# Designing a binder for a CopG-type ribbon-helix-helix protein: worked problems

The target is a ribbon-helix-helix protein, CopG domain-containing, from Bacteria candidate phyla; the sequence may be one domain of it. Proteins of this family are typically small DNA-binding regulators.

Target sequence: MKTVQIRLTPEQLESIDGKVDEGLFQSRSEAIRDYIRKAEFFEALAQFRALAAKAGLTEEEVWKDDEAIRKALYRKLFGNAKPA

The binder is a minibinder of 94 residues, built mainly from three helices.

Starting design: SEEEAEEAVERIIEIVREFIEKQEERVLRLIVRRYPGDPELAAQLLKAAARFFEKRLELAVDVIERHGVDDDWDRVEEAVEQIMSPDAGFLPPN

Predicted starting complex, target first:
């Protein structure tokens, strides 16, 4: 992991510090890494959706079984088997 | 209890990985079947889809690890549901 220095607006820093204070992140660095990961995820989704739309591959075709998959996953993970 | 939480986190990640990989396999097969006469377009779509599922898995692993070690299972549950949705769960309300 490499160390870098960055400049943030007061509003950005306040937002990050608020989330650290709430316990969502253990540090500013962790919060920033989370934001970068979310941005990369949305960029990848947007790029795939844009290309799929140009190719005529519909959202319905792509995500046909997605609701069933999510329900099966949720049931497997969070039915009555939460950790202590 | 801390050891139990870490073991639970690892098990949840493996289950989520299986489901994301299952989703990916289905989508990649769809793309291959959909464009038999246009291999260049299919290749572009396969690359974009594979990158999306890679990022989905990375995000899911990060969220599960971060909240699971703190025993914040409600946030893990909410985040997994959002990440696994077709719209990624990050569209409206904002």
């Amino acid at each position: 992991m490499k160390t870098v220095q960055i400049r943030l607006t007061p509003e950005q820093l306040e937002s990050i510090d608020g989330k650290v204070d709430e316990g969502l992140f253990q540090s500013r660095s962790e919060a920033i890494r989370d934001y970068i990961r979310k941005a990369e995820f949305f960029e990848a989704l947007a790029q795939f959706r844009a290309l799929a739309a140009k190719a005529g591959l519909t959202e319905e075709e792509v995500w046909k079984d997605d609701e069933a998959i999510r329900k099966a996953l949720y049931r497997k993970l969070f039915g009555n088997a939460k950790p202590a | 209890s801390e050891e139990e939480a870490e073991e639970a986190v690892e098990r949840i990640i493996e289950i989520v990985r299986e489901f994301i990989e299952k989703q990916e396999e289905r989508v990649l097969r769809l793309i291959v079947r959909r464009y038999p006469g246009d291999p260049e377009l299919a290749a572009q779509l396969l690359k974009a889809a594979a990158r999306f599922f890679e990022k989905r898995l990375e995000l899911a692993v990060d969220v599960i690890e971060r909240h699971g070690v703190d025993d914040d299972w409600d946030r893990v549950e909410e985040a997994v549901e959002q990440i696994m949705s077709p719209d990624a769960g990050f569209l409206p309300p904002n």

The site lies mostly on target helices. One region is greasy and aromatic, with F41, A44, L45, F48 and W63. Another runs along I69, L73, L77 and F78. Charged residues surround both: acids such as D34, E40, E61 and D66, and bases such as R37, K38 and K76. The loop residues L24, F25, G56 and L57 complete the surface.

Every structure and every binding outcome below is computed, plausible perhaps, but not measured.

## F19->M, Y35->I, F52->W

Q: The first candidate changes the starting design at F19 on helix 1, Y35 in the following loop and F52 on helix 2. How does it compare?

A: It ranks lower, so the starting design remains the current lead. W52 keeps F52's neighbors, the target's F41, A44, L45 and W63, and adds F48. M19 still covers I69 and L73 but leaves A72 and K76. I35 stays against A55 but loses the side-chain hydrogen bond to that residue's backbone. Losing the aromatic ring at position 35 may contribute, though the three changes are not separated.

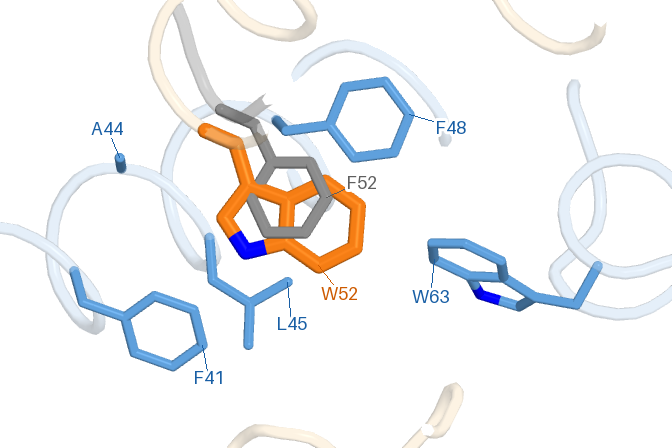
Close-up of F52->W, with the old side chain in gray, the new one in orange and the target's F41, A44, L45, F48 and W63 in blue. In every panel, a dashed line is a polar contact in that particular model; the text counts only contacts that most of the models share.

## A8->R, D70->R, A88->P

Q: Now the changes fall at A8 on helix 1, D70 on helix 2 and A88 in the C-terminal loop. Does the candidate gain or lose?

A: This candidate is predicted to bind better and becomes the current lead, carrying all three changes. D70 hardly met the target; R70 hydrogen-bonds to the backbone of L24, lies against Q26 and forms a salt bridge with E30. P88 trades F41 for L45 and W63, while R8 meets nothing steadily. The new positive charge facing the target's E30 is a likely contributor, but P88 could also matter.

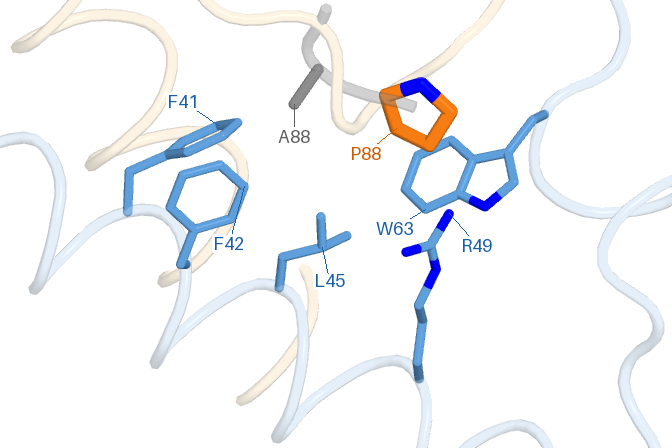
Close-up of A88->P, with the target's F41, F42, L45, R49 and W63.

## R34->Q, E58->A, D62->E

Q: One change is at the end of helix 1 (R34) and two are on helix 2 (E58 and D62). What is the effect?

A: The calculation disfavors it, and the current lead stays. In the lead, R34 hydrogen-bonds to the backbone of the target's G56 and pairs with E61; Q34 keeps only its packing on L57. A58 removes a negative charge near the target's E40, and E62 preserves D62's salt bridge with R37. The probable cost is the lost positive charge at position 34.

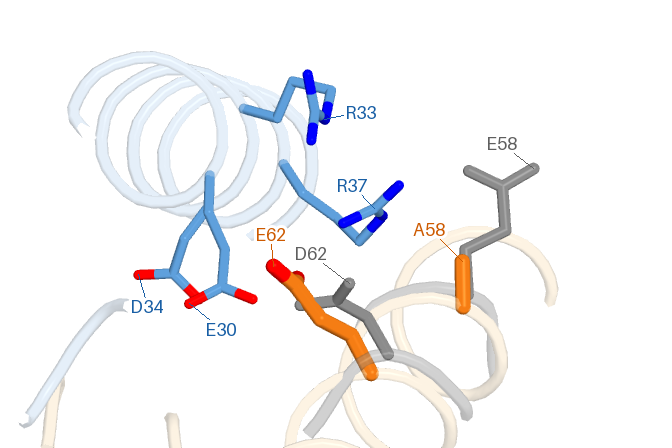
Close-up of D62->E and E58->A, with the target's E30, R33, D34 and R37.

## L30->E, K55->L, R75->Q

Q: This candidate alters one residue on each helix: L30, K55 and R75. Where does it land?

A: It ranks lower than the current lead, which is kept. L30 packs on the target's L57 and E61, whereas E30 puts a negative charge beside E61. L55 gives up K55's salt bridge with E40 and its contact with A44. Q75 loses only a slight touch on L24. A poorer charge match with the target's acids is the likely problem, shared between positions 30 and 55.

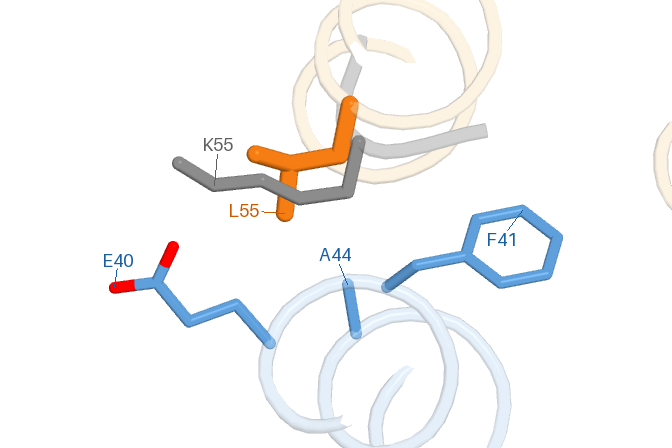
Close-up of K55->L, with the target's E40, F41 and A44.

## R26->K, I31->L, R66->Q

Q: Two conservative changes on helix 1, at R26 and I31, join the loss of a charge at R66 on helix 2. What follows?

A: Essentially nothing: the candidate ranks level with the current lead, which stays. K26 loses R26's hydrogen bonds to the backbone of the target's E61, V62 and K64, and rests on D65 instead. Q66 loses the salt bridge with D34 but still brushes L24, F25 and D34. L31 is as peripheral as I31. These contacts alone don't explain why the losses cost so little.

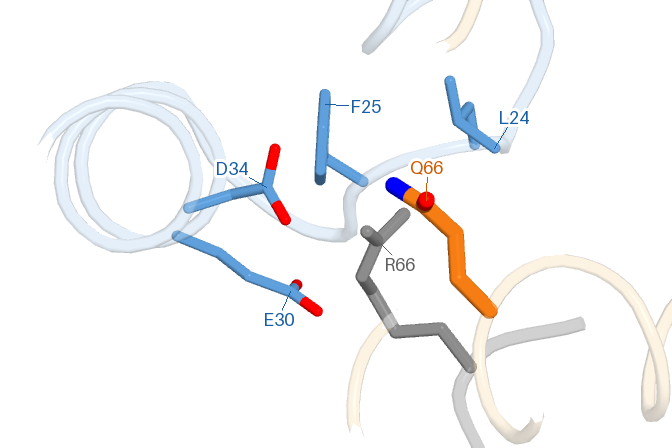
Close-up of R66->Q, with the target's L24, F25, E30 and D34.

## F53->M, R56->E, R70->A

Q: All three changes are on helix 2. Can shorter or oppositely charged side chains serve here?

A: The candidate is predicted to bind worse and is not carried forward. M53 loses F53's packing on the target's W63. E56 still lies on F41, as R56 did. A70 drops everything R70 had: the hydrogen bond to L24's backbone, the contact with Q26 and the salt bridge with E30. Alanine is too short and uncharged to replace those, a likely part of the loss.

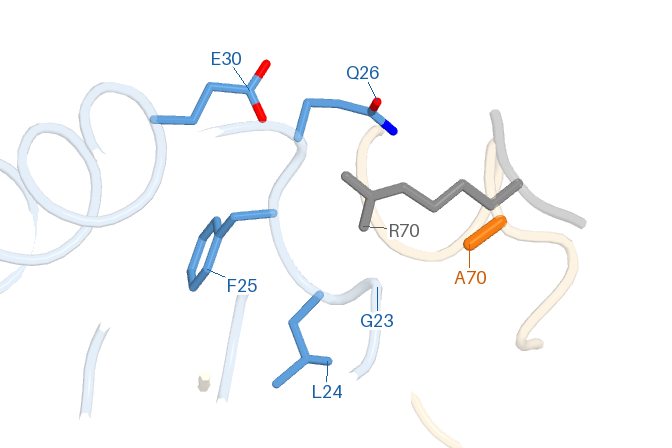
Close-up of R70->A, with the target's G23, L24, F25, Q26 and E30.

## F19->V, L59->V, L91->F

Q: Here greasy residues replace greasy residues, on helix 1 (F19), helix 2 (L59) and the C-terminal loop (L91). Does size matter?

A: Not detectably; the candidate comes out on a par with the current lead, which remains. V19 keeps the target's L73 but leaves R70. V59 keeps R37 and F41 while losing K38, and F91 retains F42 but not K38 or F41. Elsewhere, the binder's Q23 gains a hydrogen bond to D66. Probably the surface tolerates these swaps because each stays hydrophobic.

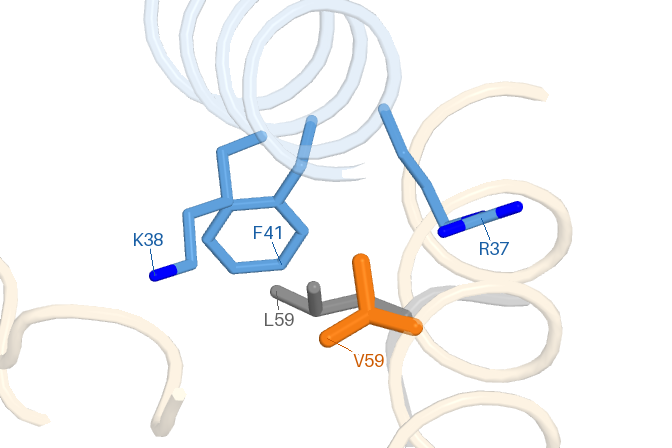
Close-up of L59->V, with the target's R37, K38 and F41.

## F53->L, E58->P, R70->F

Q: Helix 2 changes at three places again: F53, E58 and R70. What does the calculation say?

A: It strongly disfavors this candidate, which ranks far lower; the current lead stays. None of the new residues holds a steady target contact. F53's packing on W63 is gone, as are R70's links to L24, Q26 and E30. Proline generally disrupts the middle of a helix, so P58 may add to the damage, but the three effects can't be divided.

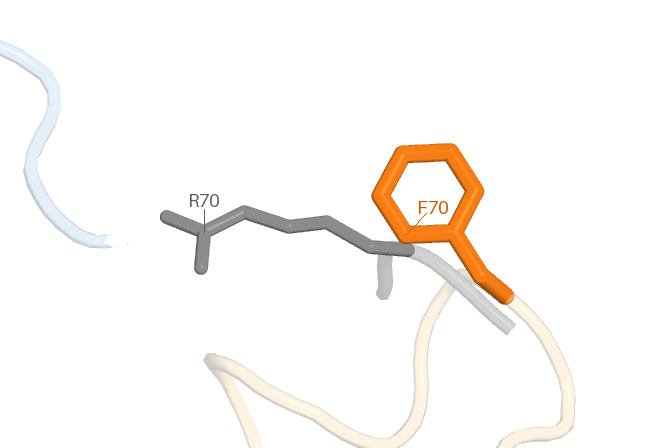
Close-up of R70->F, with the old binder laid onto the new pose and no target residue close enough to be drawn.

## L45->F, R56->Y, R70->A

Q: Two aromatic residues enter helix 2, at L45 and R56, alongside alanine at R70. Do the rings help?

A: Not enough to show: the candidate ranks lower, and the current lead is retained. F45 keeps the target's L51, A52, A55 and L57 and gains F48. Y56 still packs on F41. A70, however, loses the hydrogen bond to L24's backbone, the packing on Q26 and the salt bridge with E30. Among the changed positions, that is the clearest loss and the likeliest cause.

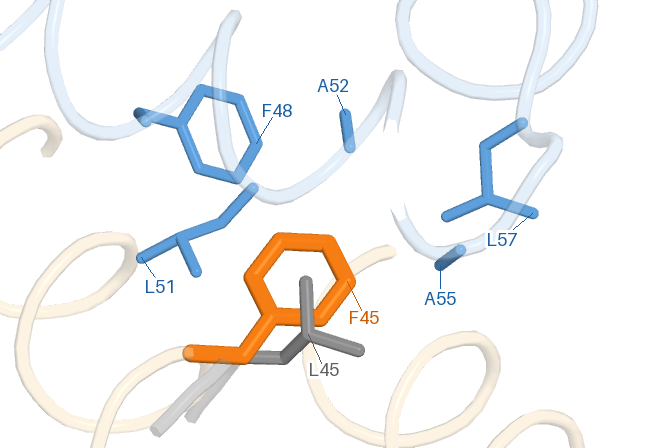
Close-up of L45->F, with the target's F48, L51, A52, A55 and L57.

## D62->S, E77->R, N94->Q

Q: Polar and charged residues change on helix 2 (D62), on helix 3 (E77) and at the C-terminus (N94). Is the balance upset?

A: No, the ranking is about the same, and the current lead stays. S62 swaps D62's salt bridge with the target's R37 for a hydrogen bond. R77 loses a hydrogen bond to Y74 but stays on F78, and Q94 lets go of F25 and K38. D62 also sits near the target's D34, so removing its charge may lose an attraction and a repulsion together.

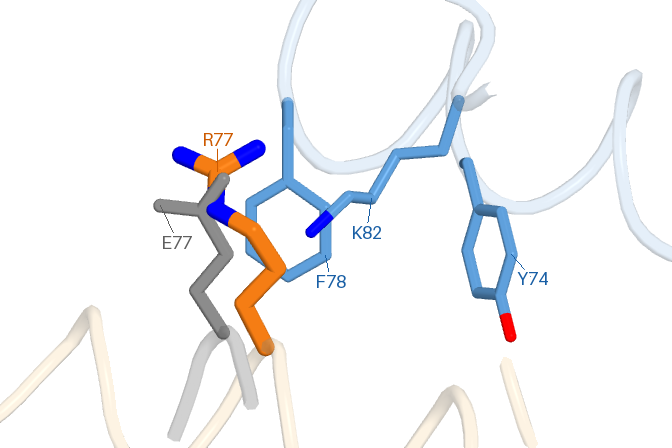
Close-up of E77->R, with the target's Y74, F78 and K82.

## I15->E, R26->Y, E77->Q

Q: Helix 1 changes at I15 and R26, and helix 3 at E77. How does the candidate fare?

A: It ranks higher and becomes the current lead, adding these changes to R8, R70 and P88. E15 gives up the target's L73 but keeps K76 and L77, and now forms a salt bridge with K76. Y26 retains only the hydrogen bond to E61's backbone. Q77 loses the hydrogen bond to Y74 and stays on F78. An acid facing K76 is the most plausible source of the gain.

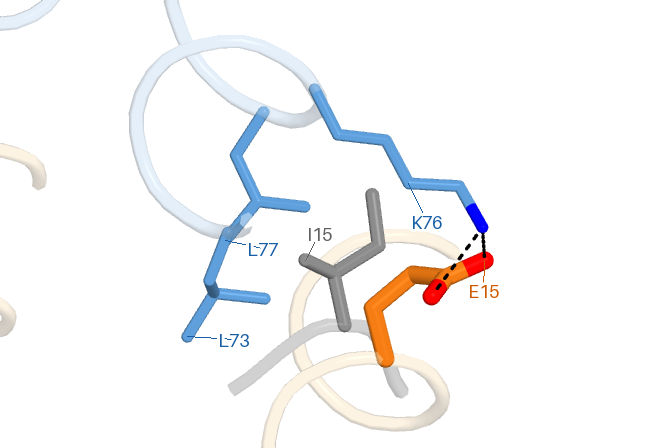
Close-up of I15->E, with the target's L73, K76 and L77.

## R34->K, V80->L, F90->P

Q: One base replaces another at R34, while V80 on helix 3 and F90 in the C-terminal loop also change. Is there a difference?

A: Hardly any: the calculation places it level with the current lead, which stays. K34 keeps both the hydrogen bond to the backbone of the target's G56 and the salt bridge with E61. L80 packs on F78 as V80 did, and P90 grazes F42 just like F90. The preserved positive charge at 34 fits this result.

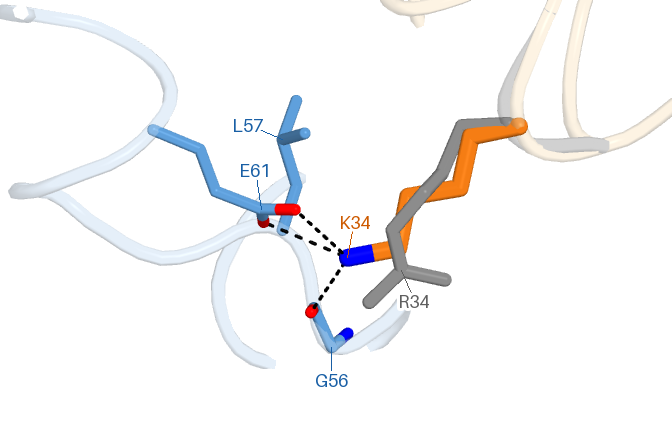
Close-up of R34->K, with the target's G56, L57 and E61.

## Y35->M, R56->K, R66->E

Q: The loop residue Y35 changes together with R56 and R66 on helix 2, where one charge is reversed. What is the outcome?

A: The candidate is predicted to bind worse, leaving the current lead in place. M35 keeps A55 but loses Y35's hydrogen bond to its backbone. K56 stays on F41. E66 replaces a salt bridge with the target's D34 by a negative charge near both E30 and D34, and loses F25. That repulsion is a likely cost, though M35 may share the blame.

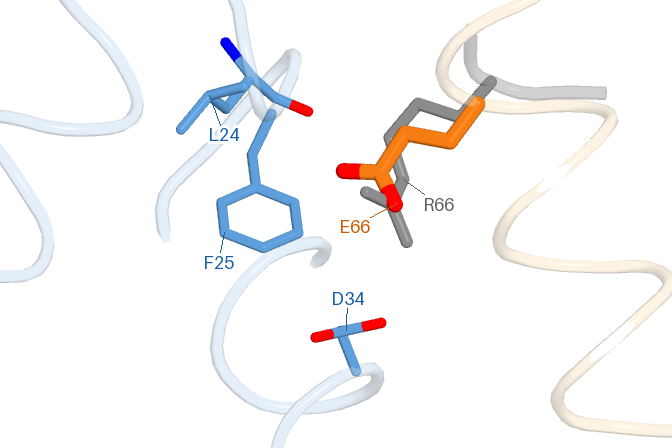
Close-up of R66->E, with the target's L24, F25 and D34.

## Y26->R, Q77->R, P93->L

Q: Position 26 returns to its original arginine, Q77 becomes a base, and P93 near the C-terminus becomes leucine. Does the ranking move?

A: It barely moves, and the current lead stays. R26 hydrogen-bonds to the backbone of the target's V62 instead of E61, and R77 remains on F78. L93 leaves K19 and Y35, packing on K38 with a hydrogen bond from its own backbone. Since Y26 and Q77 can both go at no visible cost, E15 looks the likelier source of the lead's advantage, unless L93 compensates.

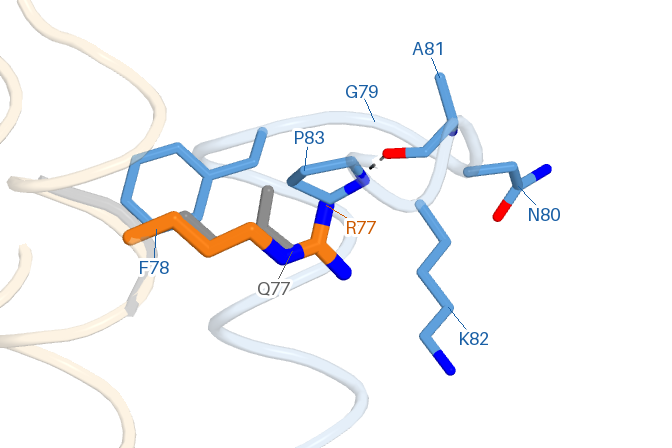
Close-up of Q77->R, with the target's F78, G79, N80, A81, K82 and P83.

## F19->Y, D62->A, N94->Q

Q: A hydroxyl is added on helix 1 at F19, a charge is removed on helix 2 at D62, and N94 is lengthened. What changes?

A: The standing is much the same, so the current lead is kept. Y19 holds the target's I69, R70 and L73 and gains a hydrogen bond to D66. A62 still touches R37 without the salt bridge, and Q94 packs on L24. Any benefit from Y19 may be masked by its companions; the contacts do not tell.

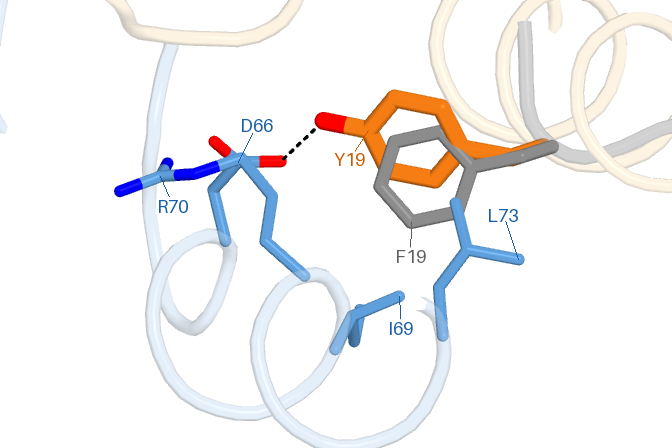
Close-up of F19->Y, with the target's D66, I69, R70 and L73.

## E58->Q, R66->A, N94->D

Q: E58 and R66 on helix 2 both lose their charge, and N94 at the C-terminus gains one. How large is the effect?

A: Large: the candidate ranks far lower, and the current lead stays. Q58 grazes the target's R37 just as E58 did. A66 loses R66's packing on F25 and salt bridge with D34, and D94 loses light touches on K19, L24, F25 and K38. Alanine is probably too short to reach the surface from position 66, but D94 may contribute too.

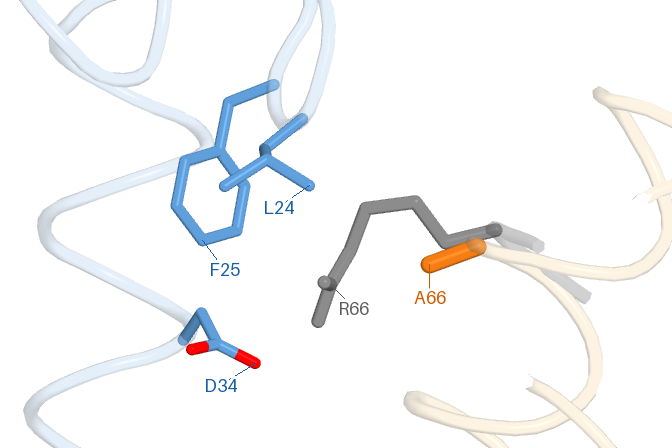
Close-up of R66->A, with the target's L24, F25 and D34.

## Y35->F, V80->L, P93->L

Q: Y35 loses only its hydroxyl, while V80 and P93 become leucine. Does the candidate hold up?

A: It does, ranking about equal to the current lead, which is retained. F35 cannot make the hydrogen bond to A55's backbone, yet it packs on A55 and adds the target's L57. L80 stays on F78. L93 swaps K19 and Y35 for K38 and F42. The ring at position 35 seems to matter more than its hydroxyl.

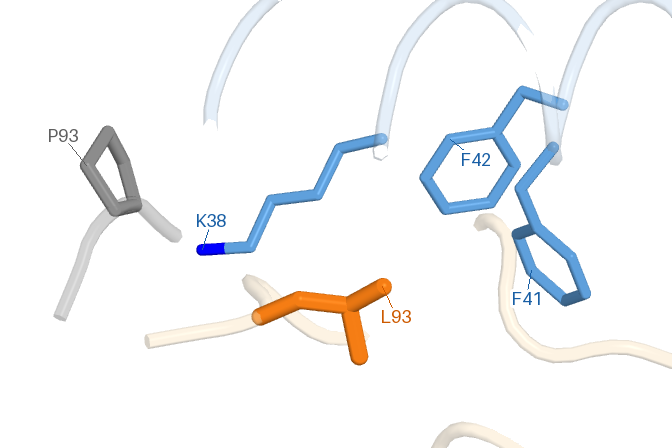
Close-up of P93->L, with the old binder laid onto the new pose and the target's K38, F41 and F42.

## E15->W, F19->M, G89->F

Q: Two neighboring contact positions on helix 1, E15 and F19, change along with G89 in the C-terminal loop. Is extra bulk useful?

A: The calculation disfavors it, and the current lead stands. W15 still packs on the target's K76 but loses L77 and the salt bridge. M19 keeps I69 and L73 without R70, and F89 finds no steady contact. Neutral tryptophan cannot replace the charge pairing with K76, a probable share of the loss.

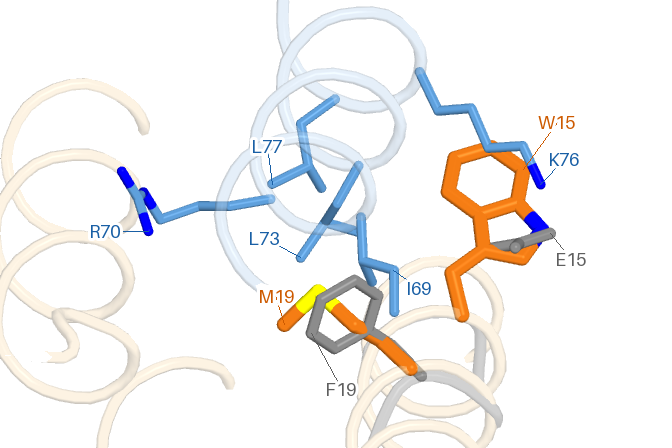
Close-up of E15->W and F19->M, with the target's I69, R70, L73, K76 and L77.

## The final design

The best design overall is the lead that carries A8->R, I15->E, R26->Y, D70->R, E77->Q and A88->P. It ranks far higher than the starting design, and its interface is modelled with confidence.

Final design: SEEEAEERVERIIEEVREFIEKQEEYVLRLIVRRYPGDPELAAQLLKAAARFFEKRLELAVDVIERHGVRDDWDRVQEAVEQIMSPDPGFLPPN

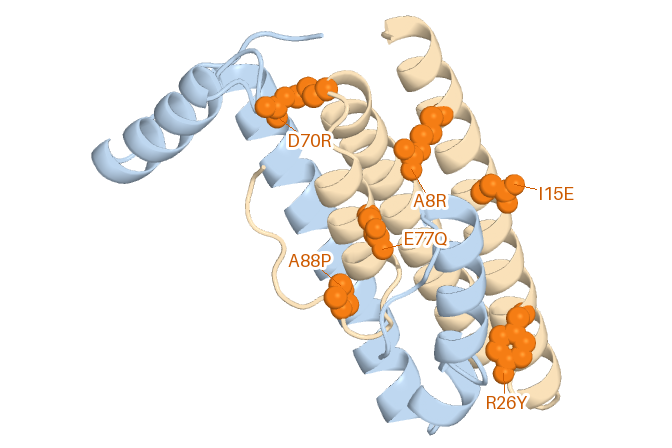
The whole final complex, with the target in pale blue, the binder in pale orange and the side chains that differ from the start as orange spheres.

## What this target wants from a binder

The predictions favor charges that answer the target's own. Position 15 suits an acid facing K76. Position 34 suits a base near E61: lysine holds level, while glutamine appears in a lower-ranked candidate. Position 70 suits arginine, which reaches L24 and E30; every candidate that removes it ranks lower, always with other changes present. At 66, arginine or glutamine is acceptable, whereas glutamate and alanine accompany losses. K55, opposite E40, is best kept.

Between the charges, the surface favors hydrophobic side chains. L45, F52 and F53 cover the patch from F41 to W63, and L30 covers L57. Position 19 accepts phenylalanine, tyrosine or valine, but methionine appears only in lower-ranked candidates. Position 35 favors an aromatic ring.

Positions 26, 62, 77, 80 and 93 look forgiving. Positions 56 and 58 are unresolved: their changes always occur in lower-ranked candidates, but never alone.

What to avoid is an acid beside E30, D34 or E61, a side chain too short to reach its partner, and proline within helix 2. Bulk alone is no substitute for a matching charge.